Designing a minibinder for a PqqD family chaperone

The target is a PqqD family chaperone of lasso peptide biosynthesis from Nocardiopsis alba, or possibly one domain of it. Its site spans a group of strands, their connecting loops and an adjoining helical surface.

Target sequence: MEFIDDTSIISTETEDGIVLLDQRKGVYWHLNGTAAEILRSLREDGDRDVAVAEIRDRYGIDESRARNDVEDLIRSLESVGVLRR

The starting binder, with 80 residues: GLRKTWLTREEAEAKLEEVKAELERSAEANPGDEEKRRKLYLIRDLFEGLVREQLDRGRPIALITDPKFGFFVIELNANQ

Structure prediction before any mutation:
Amino acid sequence: MEFIDDTSIISTETEDGIVLLDQRKGVYWHLNGTAAEILRSLREDGDRDVAVAEIRDRYGIDESRARNDVEDLIRSLESVGVLRR
Amino acid sequence: GLRKTWLTREEAEAKLEEVKAELERSAEANPGDEEKRRKLYLIRDLFEGLVREQLDRGRPIALITDPKFGFFVIELNANQ
């Protein structure tokens, strides 16, 4: 699981999330709330288990549900090109 | 899941203005963080240039949303 690492990408935080512009591909991503937190955790640690624990604790849900949400988000981010396999 | 829609010119222009306003609000909410402000304004300007170039060329613009996680993607690629 790897983030795209193209220098044509500009990213920064907004009031409630993360924005990312890929100038070469011409793609703009706008991630809010939970998606931004999960992505930040994966970028910092690269570990799904850490992201699952953070979501479980922050939202007070059980571990299996948190894991499904993290994996669903990863699949969505891969599908739109934010992450690659 | 993800939902992909193709924007009309009017919809793309409305979305562009929405994104610009949001980036401006975020920059204005961070008066003490000059690096974040500079990046937000830079993204605003570059994104507007890309969108207007696509609209001028009559190229499609797609909006991809994921309502579960509250994110969206705007694709400006001519082939997609």

All structures and outcomes here come from computation, not measurement. Each step edits the current lead, initially the starting binder, and is compared with it.

Step 1. K36T and L46Y alter the binder's second helix, where Lys36 grazes target Thr12 and Glu13, and Leu46 rests on target Leu21 and Gln23. What the pair does is boost predicted binding, and this design becomes the current lead. Both positions keep their partners, while binder Arg25 gains a salt bridge to target Asp16 and binder Gly70 loses its backbone hydrogen bond to target Asn32. Tyrosine may cover its patch better, but neither edit is tested alone.

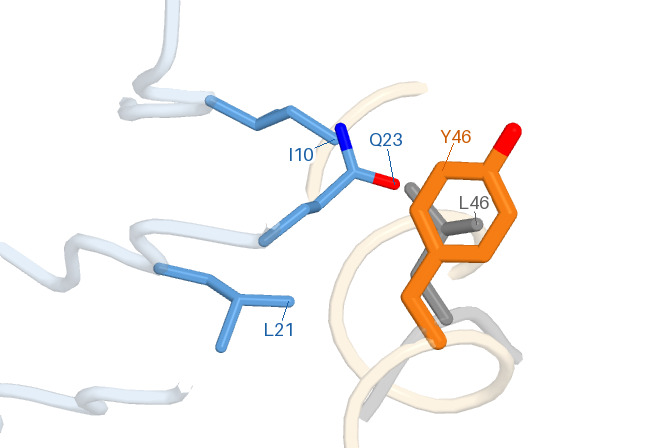
L46Y beside target Ile10, Leu21 and Gln23, with the old side chain gray, the new one orange and target residues blue. Here and below, any dashes link polar atoms that lie close in one sampled model; the description keeps to bonds found in a majority of the models.

Step 2. F69N and F72K replace two binder rings: loop residue Phe69 lies against target Thr34, Asp69, Asp72 and Leu73, and strand residue Phe72 against target Tyr28 and His30. The predicted call is much weaker binding. Asn69 only skims the target, and Lys72 keeps His30 but leaves Tyr28. Lost aromatic packing is the likely cost, though its division between the edits is unknown.

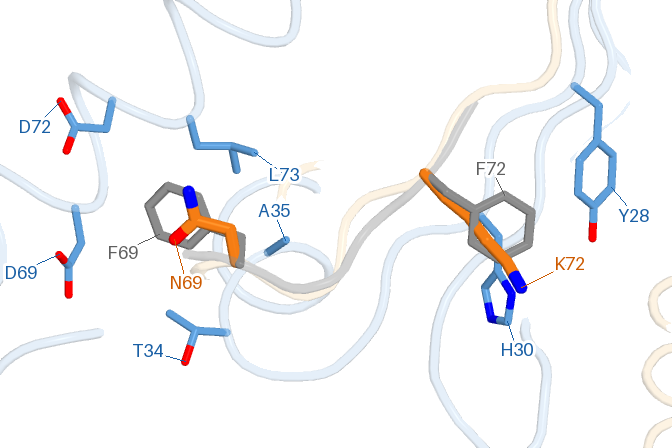
F69N and F72K with target Tyr28, His30, Asp69, Asp72 and Leu73.

Step 3. A78E adds a charge to a binder loop where alanine brushes target Lys25. The modeled complex suggests looser binding. Glu78 forms no salt bridge with that lysine, and binder Phe72 loses its backbone hydrogen bond to target His30. The glancing local contact does little to explain the decline.

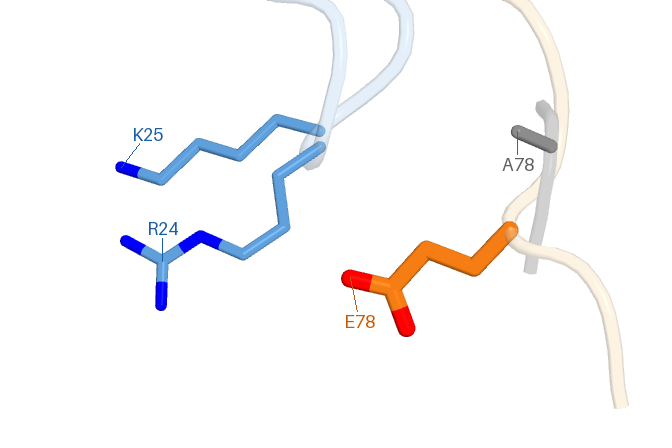
A78E near target Arg24 and Lys25.

Step 4. I74L changes the binder's third strand, where Ile74 meets target Tyr28 through both its side chain and a backbone hydrogen bond. The predicted change in binding is a large decrease. Leu74 retains the bond but loses the side-chain contact. Isoleucine branches closer to the backbone, which probably suits both the strand and the fit against the ring.

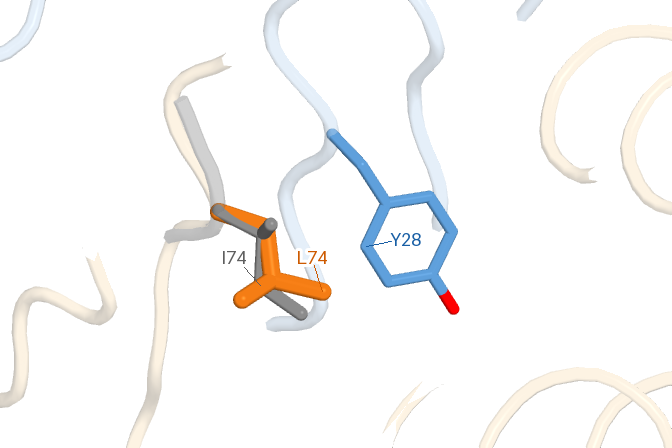
I74L beside target Tyr28.

Step 5. L2F and N79L edit loops at the binder's ends. Leu2 sits against target Ser76 and Val80, while Asn79 has no lasting partner. This binder should bind far less avidly than the current lead, by prediction. Phe2 merely grazes target Ser79, and Leu79 finds no stable contact. The ring may fit the helical surface poorly, although the edits are not separated.

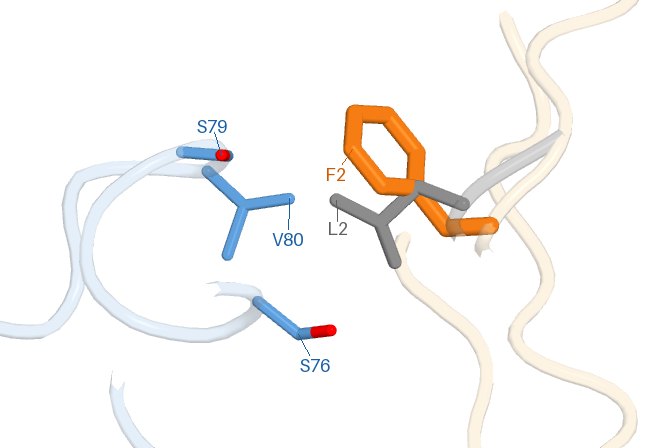
L2F near target Ser76, Ser79 and Val80.

Step 6. V19W and F72T replace binder Val19, in the first helix, and Phe72, both of which touch target Tyr28. When they are introduced, predicted binding declines sharply. Trp19 makes no persistent contact, and Thr72 keeps only the backbone bond to target His30. Stripping nonpolar neighbors from Tyr28 plausibly explains the joint loss.

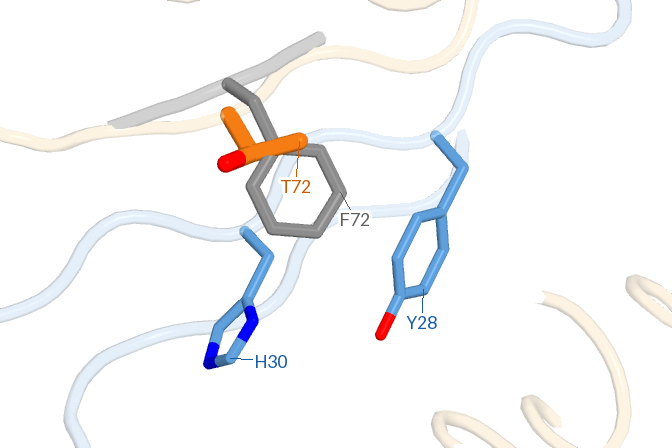
F72T with target Tyr28 and His30.

Step 7. T36S and F69R change binder Thr36, in faint contact with target Thr12 and Glu13, and Phe69, on the target's helical surface. Their effect is to reduce predicted binding greatly. Ser36 hydrogen-bonds to Thr12, and Arg69 forms salt bridges with target Asp69 and Asp72 but leaves Thr34 and Leu73. Charge pairing may not repay the lost ring, though the serine could contribute.

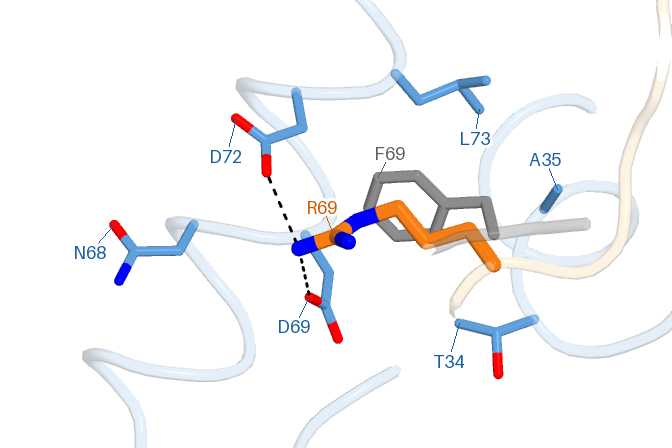
F69R among target Thr34, Asp69, Asp72 and Leu73.

Step 8. L50M lengthens a side chain on the binder's second helix that lightly touches target Leu21, Gln23 and Gly26. The prediction is essentially unchanged binding, and the current lead stays. Met50 settles more closely against the same residues, while the binder's Arg25 salt bridge disappears. This patch seems to accept a flexible nonpolar chain without rewarding it.

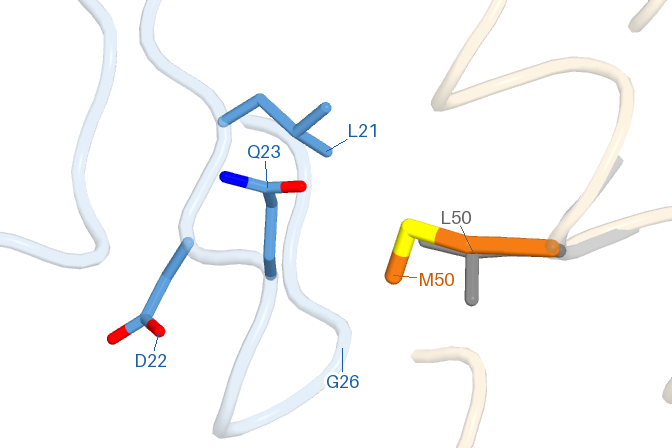
L50M beside target Leu21, Gln23 and Gly26.

Step 9. L40Q and L50Y edit the same helix, where binder Leu40 leans on target Thr12 and Leu50 again supplies only light contact. The model points to looser binding. Gln40 hydrogen-bonds to Thr12 and the backbone of target Glu13, and Tyr50 to the backbone of target Gln23. Binder Leu23, however, loses target Val19. The new bonds may not offset the cost of taking polar groups out of water.

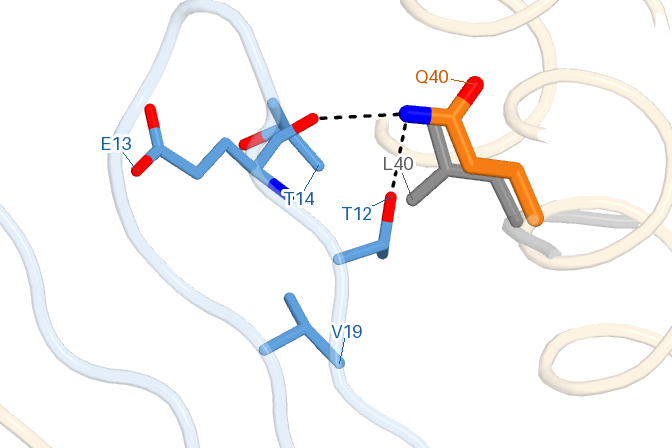
L40Q with target Thr12, Glu13, Thr14 and Val19.

Step 10. R25K and I43W replace binder Arg25, the salt-bridge partner of target Asp16, and Ile43, set among target Ile10, Leu21 and Tyr28. The computed result is a steep decrease in binding. Lys25 shifts to target Glu15, while Trp43 spreads to target Ser11, Thr12, Val19 and Leu20 but leaves Tyr28. Neighboring binder leucines lose contacts, suggesting crowding, though the lysine's share is unknown.

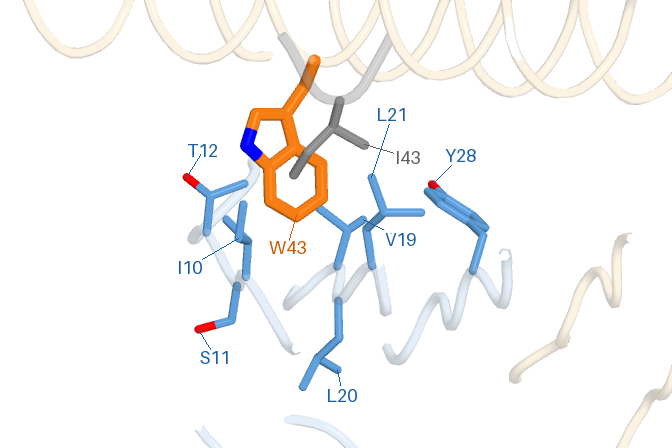
I43W amid target Ile10, Thr12, Val19, Leu21 and Tyr28.

Step 11. V19Y and K39Q change binder Val19, against target Tyr28, and Lys39, which lies along target Ile10 and Thr12 and hydrogen-bonds to the backbone of Ser11. The edited binder is expected to bind much less avidly. Tyr19 still meets Tyr28, but Gln39 loses the bond and hardly reaches the strand. Glutamine may be too short, or the added ring too bulky.

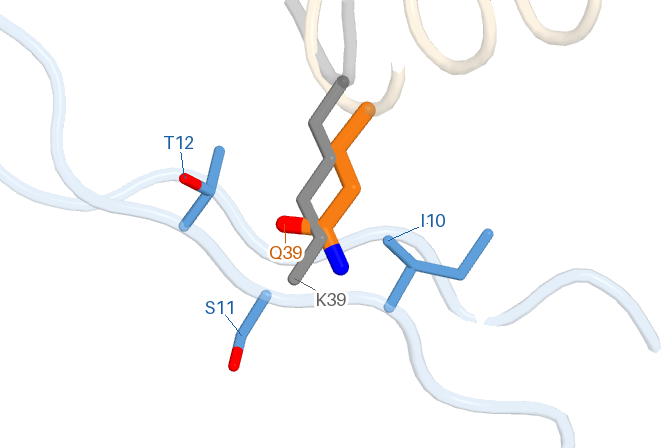
K39Q beside target Ile10, Ser11 and Thr12.

Step 12. Y46E puts an acid where binder Tyr46 covers target Leu21 and Gln23. With this edit, predicted binding declines. Glu46 keeps Gln23 but loses Leu21. Both leucine and tyrosine reach Leu21 from here, so the position appears to need nonpolar surface.

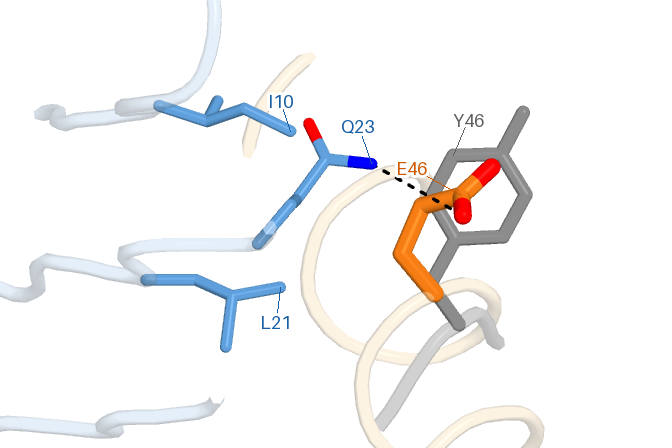
Y46E near target Ile10, Leu21 and Gln23.

Step 13. I43K places a charge where binder Ile43 contacts target Ile10, Leu21 and Tyr28. The edit cuts predicted binding severely. Lys43 keeps Ile10 and hydrogen-bonds to target Thr12, but gives up Leu21 and Tyr28, and binder Lys39 loses its bond to target Ser11. Taken with the tryptophan variant, this suggests a pocket suited to a compact hydrophobic residue.

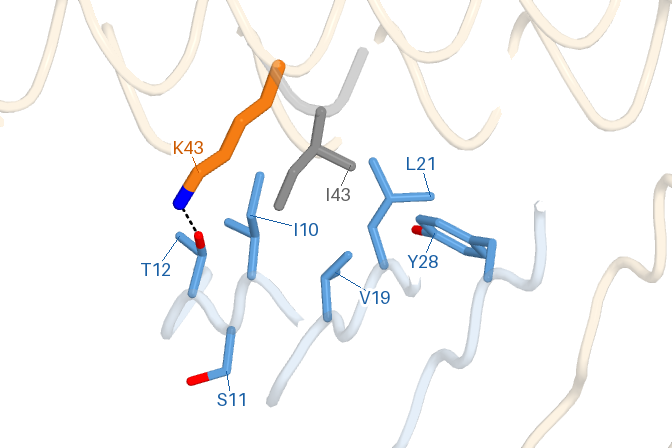
I43K among target Ile10, Thr12, Leu21 and Tyr28.

Step 14. L76Y enlarges binder Leu76, a loop residue that rests on target Gly26 and shares a backbone hydrogen bond with it. The predicted verdict is far weaker binding. Tyr76 keeps these interactions and adds target Leu21, Val27 and a bond to the Asp22 backbone. Yet binder Leu2 and Phe71 lose contacts on the target's helices, so accommodating the ring may shift the binder.

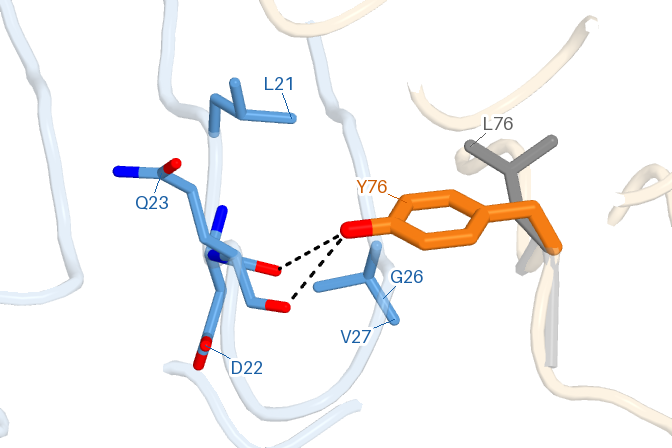
L76Y with target Leu21, Asp22, Gly26 and Val27.

Step 15. D66S and K68L edit a binder loop in which Asp66 hydrogen-bonds to target Ser76 and Lys68 forms salt bridges with target Asp69 and Asp72. The modeled complex indicates looser binding. Ser66 has no regular partner, and Leu68 only touches Asp69. Together the edits remove polar links that probably steady the loop on this acidic surface.

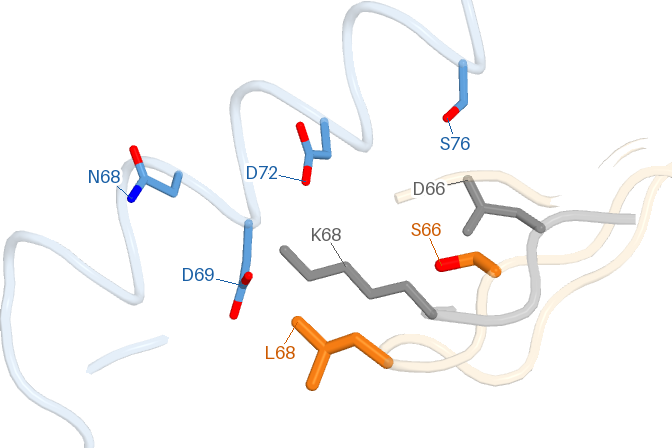
D66S and K68L near target Asp69, Asp72 and Ser76.

Step 16. G70D adds a side chain to binder Gly70, a loop residue without a stable target contact in the current lead. The predicted change is an increase in binding, and this design becomes the current lead. Asp70 lies against target Asn32 and restores the backbone hydrogen bond to it. Being less flexible than glycine, aspartate may hold the loop in a pairing conformation.

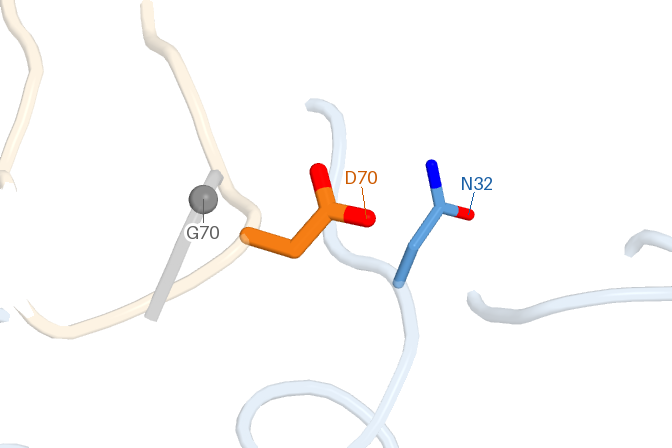
G70D beside target Asn32.

The best design overall carries K36T, L46Y and G70D. It is predicted to bind far better than the starting binder, and its modeled interface is confident.

Final sequence: GLRKTWLTREEAEAKLEEVKAELERSAEANPGDEETRRKLYLIRDYFEGLVREQLDRGRPIALITDPKFDFFVIELNANQ

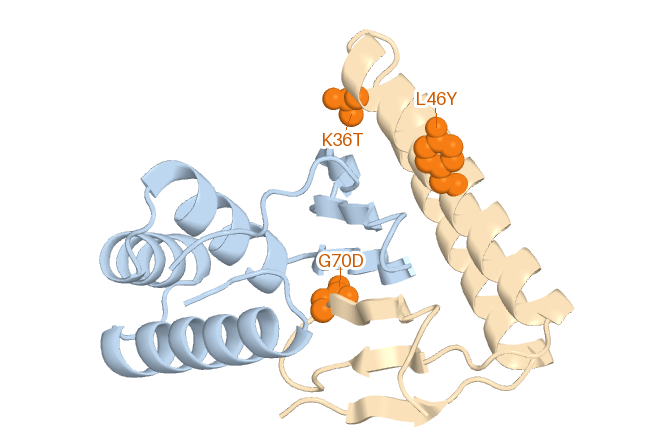
The final complex, with the target pale blue, the binder pale orange and side chains that differ from the start as orange spheres.

The predictions favor a binder whose third strand and flanking loops pair with the target backbone at Gly26, Tyr28, His30 and Asn32, with aspartate preferred to glycine at binder position 70. Around target Ile10, Leu21 and Tyr28, they favor fitted nonpolar side chains, most clearly isoleucine at binder positions 43 and 74, and tyrosine over glutamate at 46. Position 50 accepts leucine or methionine, and 76 prefers leucine to tyrosine.

Paired edits give less certain support for binder Phe72 and Val19 at target Tyr28, Lys39 along the edge at target Ser11, and Leu2, Asp66, Lys68 and Phe69 on the target's helices. Binder Phe71 and Val73 also contact the target but are never varied.

The predictions disfavor charges in the nonpolar patch, glutamate at binder position 78, and large rings where smaller side chains already fit. They also caution against trading established packing for extra hydrogen bonds or salt bridges.